# Shaping a minibinder against a YtkA-like domain

The starting design is a 70-residue minibinder that lays one of its strands alongside a strand of its target, a YtkA-like domain-containing protein. Every structure and binding outcome here comes from computation, not experiment.

Target sequence: MVKNFLFLSIASLMVLSACSTEEKTSDCSNTLVPIEIDSGYDLSEPKPNEEVNFSTTITHEGLPVETANQVEFEIWEHGNKEYHHLIEAPKAEPGVYQLDWTFEEDGVYYIYYHVTACNMHRMEKEMVIIGDVDVDAIISNPDTVNLEMGNIEHNNKKRDHSSH

Starting design: MSEEEFVKKLYEEGKKVFKEFGMELKKVEKVGDSYWFWFEHKGNPQAFIFSSRDKDELFLRLRAYLKELQ

Predicted complex (target, then binder):
């Protein structure tokens, strides 16, 4: 009788220890609350040929989403109708996805953080100023007003040999 | 135009877009500051969520997303 009680106590401790060691993450069950994304990059004044770390943090009801369904970053230069880079961003930790990227020229660029998590697709757009440019002059013409379906590049390894 | 009218217009146009991809749009609604397009894909409920009133960009991005799902 005492041996069986001790054996049950060990099993109970193992279960409790497993539960207590895991970080809480969203179970995605509340479909009435949107996912939230918090996106940005690490350099305040990035220059050509500097590596920029782009990041998005994904939460649902204030908890990280352990693994997103898909995270892609779309990167293009202002006014480029024909070519946008679309790159799958790797997971860095639960709910955090990051991509290192290098721009070769001064310019005004954009990033769209595309996130699918909890079966919800959400995106956030940010302007990225690289180097020393007259931003107002550049953006006086509209960006991607007539982007056609299918003009987005899904694989850009050939054009991105500069950073690897 | 009211939000109700805008959501209705998103739904009517969105139905046509989903149909182009052999899919069915179930519902459009505003939740917080975002417009939710509800549909089913591979037996699972899904949403496309867009946080501005720019219809041209919305449908451009919706078409790109649905194409990737193919």
């Amino acid at each position: 009788m005492v041996k069986n009680f001790l054996f049950l106590s060990i099993a109970s401790l193992m279960v409790l220890s497993a539960c207590s060691t895991e970080e809480k993450t969203s179970d995605c069950s509340n479909t009435l609350v949107p996912i939230e994304i918090d996106s940005g990059y690490d350099l305040s004044e990035p220059k050509p040929n500097e590596e920029v770390n782009f990041s998005t943090t994904i939460t649902h009801e204030g908890l990280p989403v352990e693994t997103a369904n898909q995270v892609e970053f779309e990167i293009w230069e202002h006014g480029n109708k024909e070519y946008h880079h679309l790159i799958e961003a790797p997971k860095a930790e639960p709910g955090v996805y990051q991509l290192d990227w290098t721009f070769e020229e001064d310019g005004v660029y954009y990033i769209y953080y595309h996130v699918t998590a909890c079966n919800m697709h959400r995106m956030e757009k940010e302007m990225v100023i690289i180097g020393d440019v007259d931003v107002d002059a550049i953006i006086s013409n509209p960006d991607t007003v007539n982007l056609e379906m299918g003009n987005i590049e899904h694989n850009n390894k050939k054009r991105d040999h500069s950073s690897h | 135009m009211s939000e109700e009218e805008f959501v209705k217009k998103l739904y009517e146009e969105g139905k046509k877009v989903f149909k182009e991809f052999g899919m069915e749009l179930k519902k459009v609604e505003k939740v917080g500051d975002s417009y939710w397009f509800w549909f089913e894909h591979k037996g699972n409920p899904q949403a496309f969520i867009f946080s501005s009133r720019d219809k041209d960009e919305l449908f451009l991005r919706l078409r790109a997303y649905l194409k990737e799902l193919q």

On the binder's third strand, Ala47 and Ile49 form backbone hydrogen bonds with target His121, and Ala47 also bonds to target Asn119. To one side, the binder's second strand meets target Val33, Pro34, Met120 and Arg122. To the other, binder Phe48, Phe50 and the second helix cover target Tyr112, His121 and Met123.

Each trial mutates the working design, meaning the best one so far, and is compared with it.

## The second strand and the helix

Problem 1: We need a binder at least as good as the working design. Does W36E clear that bar?

Solution: No, it is predicted to fall short. On the second strand, binder Trp36 rests against target Val33, Pro34 and Met120, while glutamate keeps only Pro34. Binder Trp38 picks up target Leu32, so the cost may lie more in the added charge than in lost packing.

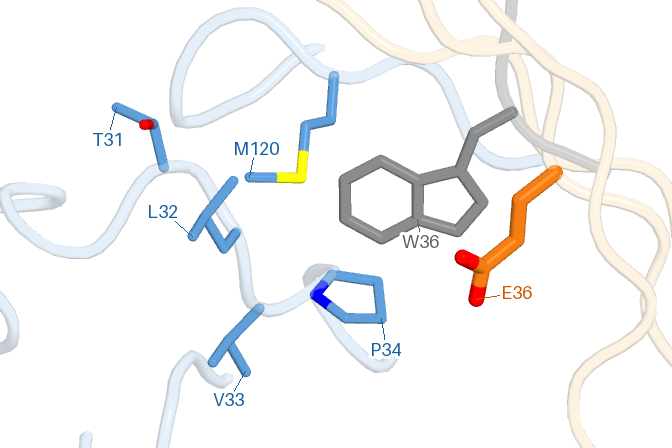
W36E near target Val33, Pro34 and Met120, with the old side chain gray, the new one orange and target residues blue. Each close-up shows one of several predicted models, with close polar atoms joined by dashes; the text follows the consensus of the predictions, so the two can differ.

Problem 2: Would P45Q+E57Y hurt how this binder sticks?

Solution: Yes, it is predicted to hurt. Binder position 45 only grazes the target either way. On the helix, Tyr57 hydrogen-bonds to target Glu74 where Glu57 bonded to Tyr112. The binder shifts, and its Arg61 loses both of those target partners, which may explain the decline.

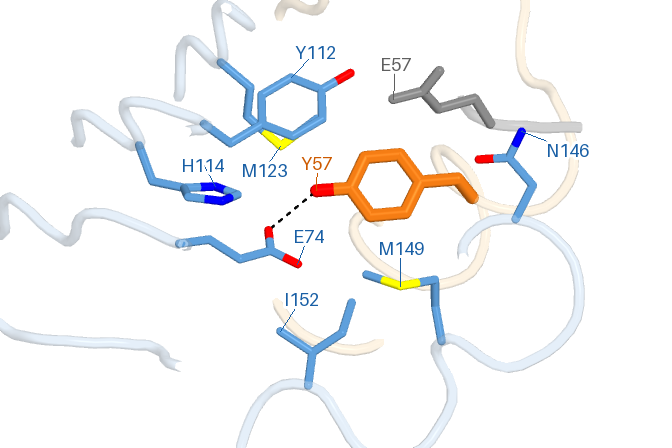
E57Y with target Glu74, Tyr112 and Met149.

Problem 3: Is R61A a gain-of-affinity mutation?

Solution: No, predicted affinity drops sharply. Binder Arg61 forms a salt bridge with target Glu74 and lies against Tyr112, Met123 and Leu147. Alanine reaches only Met123 and is probably too short to fill this site.

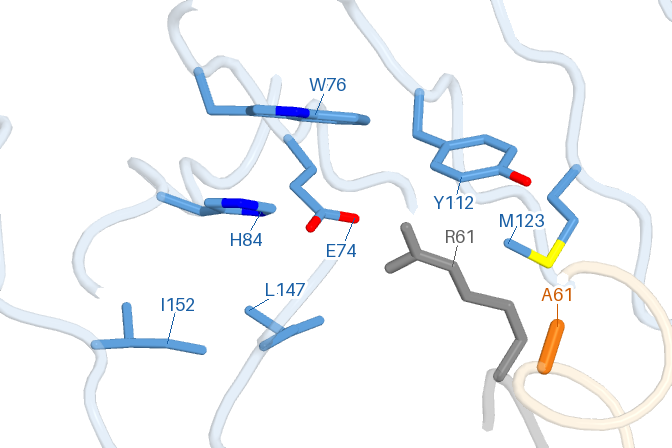
R61A with target Glu74, Tyr112, Met123 and Leu147.

Problem 4: True or false: E57M+A64L would boost affinity.

Solution: False; computed affinity falls steeply. Methionine removes the carboxylate that bonds to target Tyr112, and leucine enlarges a helix position with no steady target contact. The variant cannot be placed reliably, so contacts cannot apportion the blame.

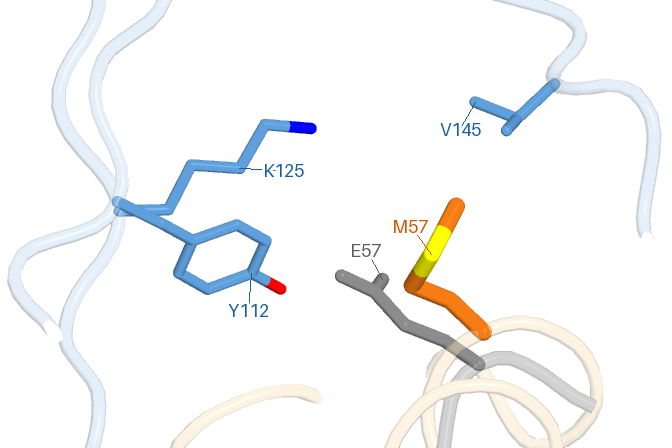
E57M with target Tyr112, Lys125 and Val145.

Problem 5: Following E57L alone, how does the binder compare with the working design?

Solution: It is predicted to bind far worse. Again no dependable pose emerges. Leucine cannot accept the hydrogen bond from target Tyr112, which suggests that binder position 57 needs a polar tip.

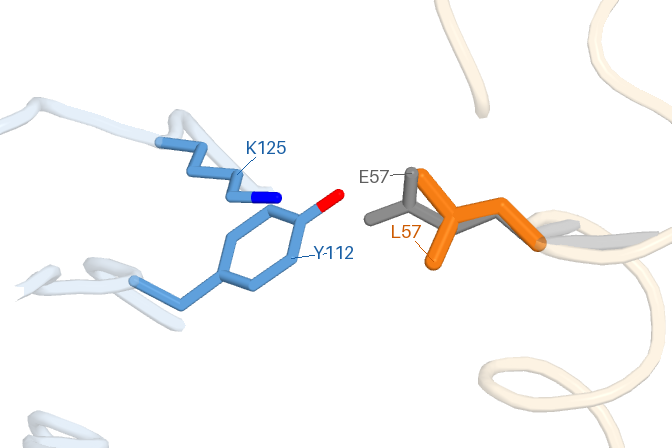
E57L laid onto the earlier design's pose, beside target Tyr112 and Lys125.

## The face around target Tyr112 and Met123

Problem 6: Does F48L+E57N at least match the working design?

Solution: No, its predicted binding falls short. Binder Leu48 still touches target His121 and Met123, but Asn57 leaves target Tyr112 for the backbone of Val145. Binder Asp54 takes over the Tyr112 bond, while Arg61 loses target Met123. Either shortened side chain could be responsible.

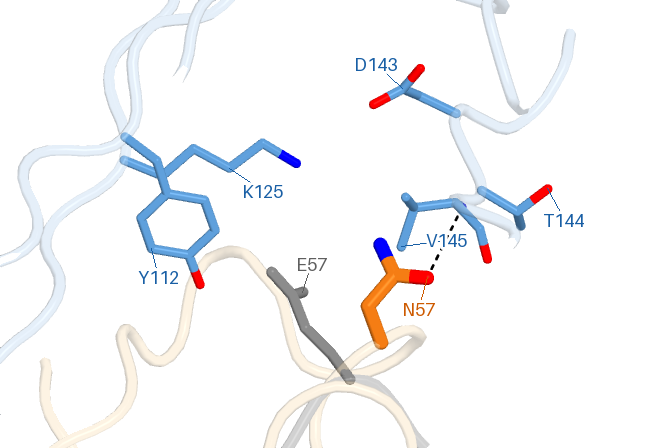
E57N with target Tyr112 and Val145.

Problem 7: Would K42N+R61Q weaken the binder's hold?

Solution: No, it is predicted to help, and both mutations join the working design. Binder loop position 42 has no steady target contact before or after. Gln61 gives up the salt bridge to target Glu74 but stays against Tyr112 and Met123, and a shift pairs binder Glu68 with target Arg159. The Glu74 bridge thus looks dispensable, though neither mutation can take sole credit.

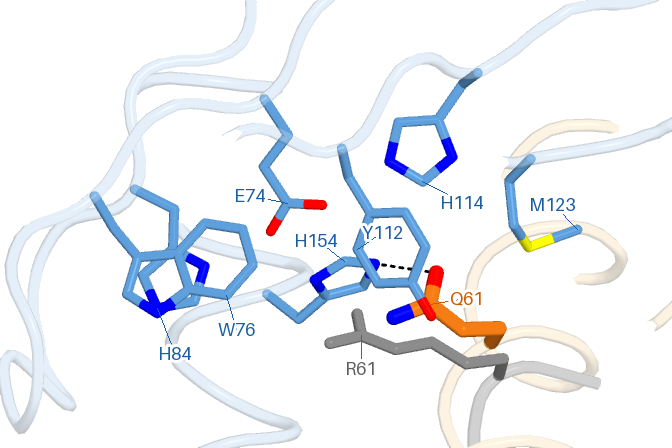
R61Q with target Glu74, Tyr112 and Met123.

Problem 8: Does F48H+Y65L bring a gain in affinity?

Solution: No, modelled affinity is greatly reduced. Binder Phe48 and Tyr65 both lean on target His121, from strand and helix respectively. With one ring made polar and the other removed, no reliable pose remains, so this aromatic pair may help seat the binder.

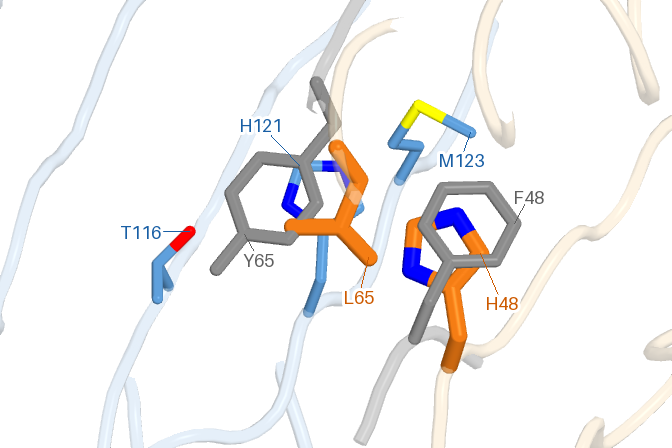
Y65L and F48H with target Thr116, His121 and Met123.

Problem 9: True or false: D56S would raise affinity.

Solution: False; predicted affinity goes down. On the binder's helix, Asp56 has no steady target partner, and serine merely brushes target Leu147. The cost may be indirect, since the binder moves and its Glu68 loses the bridge to target Arg159.

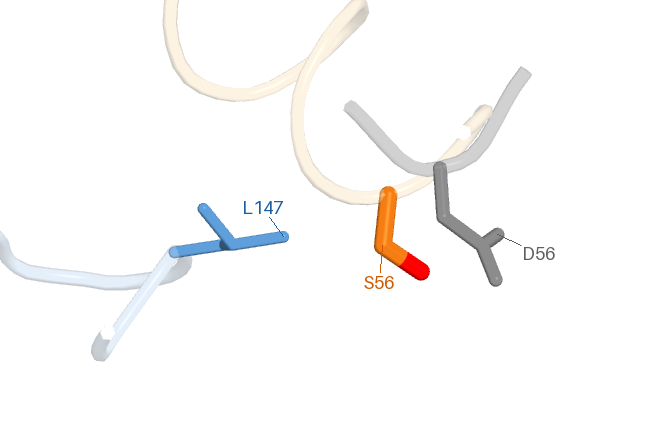
D56S with target Leu147.

Problem 10: After Q61M, how does binding compare with the working design?

Solution: It is computed to be far worse. Binder Met61 keeps target Met123 but loses Tyr112, as alanine did. The pose changes, breaking contacts with target Met120, Arg122 and Arg159. A polar tip plausibly suits the surroundings of Tyr112 better than a hydrophobic one.

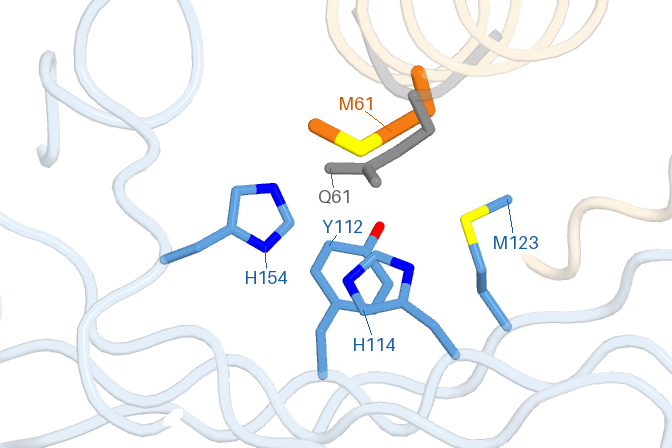
Q61M with target Tyr112, His114 and Met123.

Problem 11: Does Y65P clear the bar set by the working design?

Solution: No, it is predicted to fall far short. Proline removes the ring that meets target His121 and lacks the backbone amide hydrogen a helix relies on. With no trustworthy pose, either explanation remains possible.

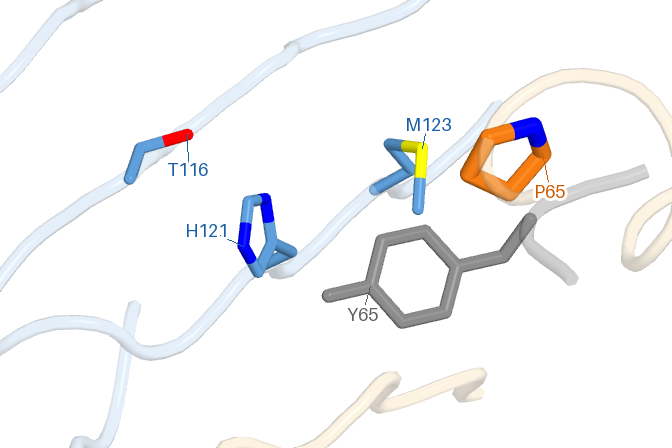
Y65P with target Thr116, His121 and Met123.

## The paired strand

Problem 12: Would F50L hurt binding?

Solution: Yes, it is expected to hurt. Binder Leu50 keeps target Met123 and adds Tyr112, and binder Ile49 gains a backbone bond. Yet the shifted binder loses the hydrogen bond from its Ser51 to target Arg122. Phenylalanine may hold the strand in a better position.

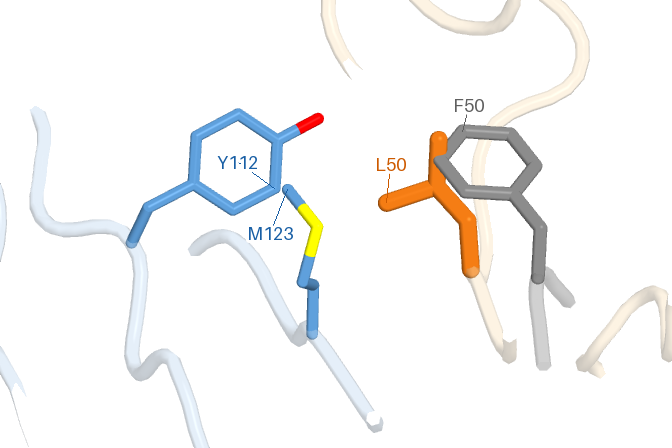
F50L with target Tyr112 and Met123.

Problem 13: Is A47Q a gain-of-affinity mutation?

Solution: No, predicted affinity is about unchanged, so alanine stays. Binder Gln47 keeps the bonds to target Asn119 and His121 and adds packing against Met120, while binder Gln46 slips off Asn119. Those bonds use the backbone, which probably explains the tolerance.

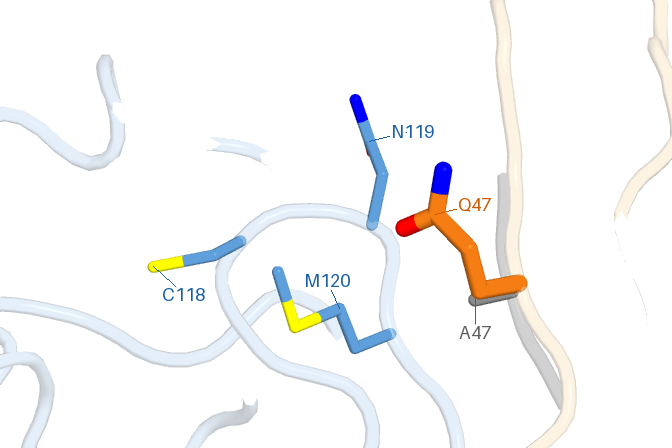
A47Q with target Cys118, Asn119 and Met120.

Problem 14: True or false: S34D+F48Q would boost affinity.

Solution: False; computed affinity goes far down. Binder Asp34 turns a hydrogen bond with target Arg122 into a salt bridge, but sits near the like charge of target Glu36. Binder Gln48 hydrogen-bonds to target His121 but abandons Met123. Repulsion, lost hydrophobic packing or both may outweigh the new bonds.

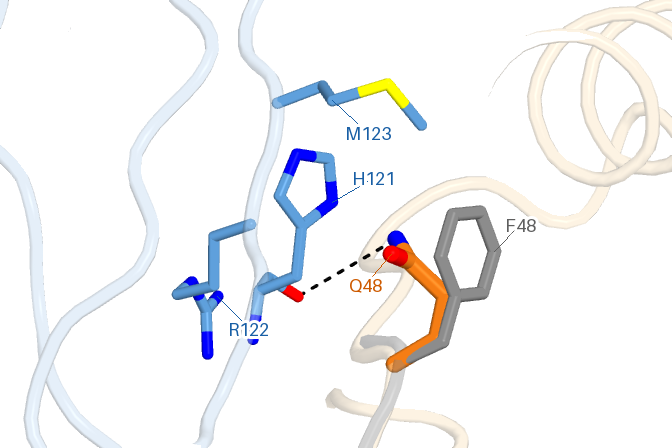
F48Q with target His121, Arg122 and Met123.

Problem 15: Following F50Q+Q61E, where does the binder stand against the working design?

Solution: It is predicted to bind worse. Both positions keep their packing partners, but binder Glu61 puts a negative charge beside target Glu74. Binder Glu57 gains a bridge to target Lys125, while links to target Arg122 and Arg159 vanish. Repulsion is a plausible cause, though replacing binder Phe50 was already costly on its own.

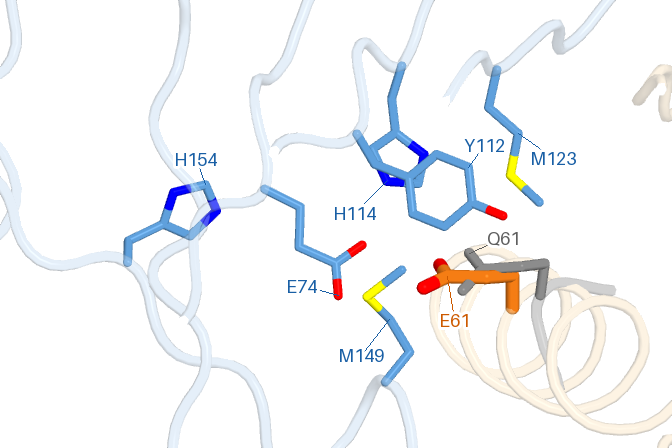
Q61E with target Glu74, Tyr112 and Met123.

## The target loop around Leu32 and Pro34

Problem 16: Is the W36Q variant at least as good as the working design?

Solution: Yes, it is predicted to surpass it, and the mutation is kept. Binder Gln36 retains only target Pro34, but in the shifted pose binder Trp38, Pro45 and Ala47 settle against target Leu32, Thr31 and Met120 respectively. Glutamate made similar contacts in an earlier design and fared worse, suggesting that a smaller side chain helps here if it is uncharged.

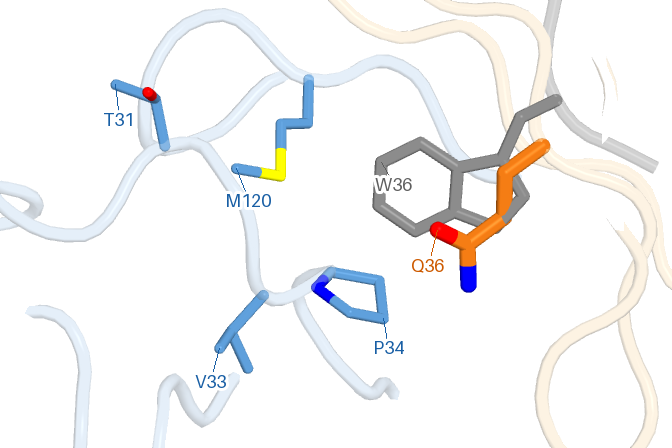
W36Q with target Thr31, Val33, Pro34 and Met120.

Problem 17: Would W38F hurt how this binder sticks?

Solution: No, it is predicted to help, and it is carried forward. Either ring on the binder's second strand rests against target Leu32, so the contacts do not explain the gain.

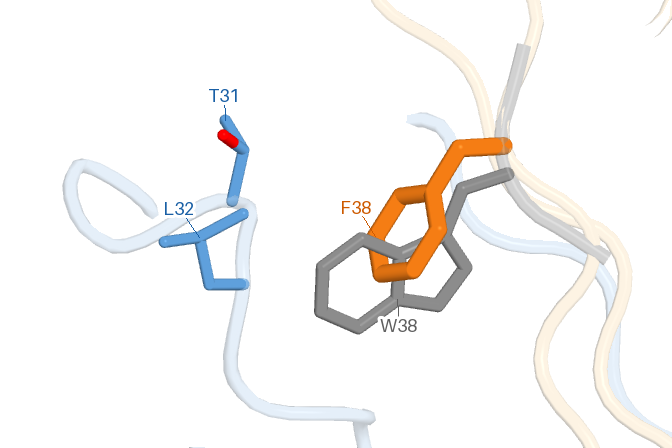
W38F with target Thr31 and Leu32.

## The whole interface

The best design carries W36Q+W38F+K42N+R61Q. It is predicted to bind far better than the start, with a confidently modelled interface.

Final design: MSEEEFVKKLYEEGKKVFKEFGMELKKVEKVGDSYQFFFEHNGNPQAFIFSSRDKDELFLQLRAYLKELQ

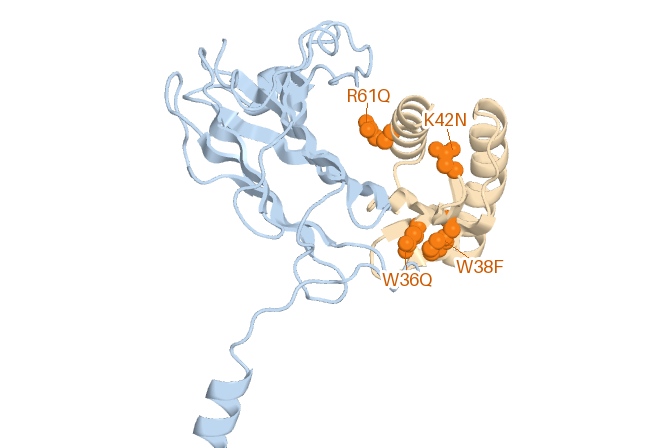
The final complex, with the target pale blue, the binder pale orange and side chains that differ from the start as orange spheres.

What, then, does this target want? The predictions favor a strand paired with target Asn119 and His121 through the backbone of binder positions 47 and 49, with alanine or glutamine acceptable at 47. They favor aromatic binder residues, Phe48, Phe50 and Tyr65, over target His121 and Met123, and polar ones, Glu57 and Gln61, against target Tyr112. At the target's Leu32 and Pro34, they prefer binder Phe38 and neutral Gln36 to tryptophans.

They disfavor hydrophobic replacements at binder positions 57 and 61, glutamate at 36 and probably at 61, serine in place of Asp56, and proline at 65. They also warn against judging by new bonds alone, since several variants gain a hydrogen bond or salt bridge and still lose predicted affinity.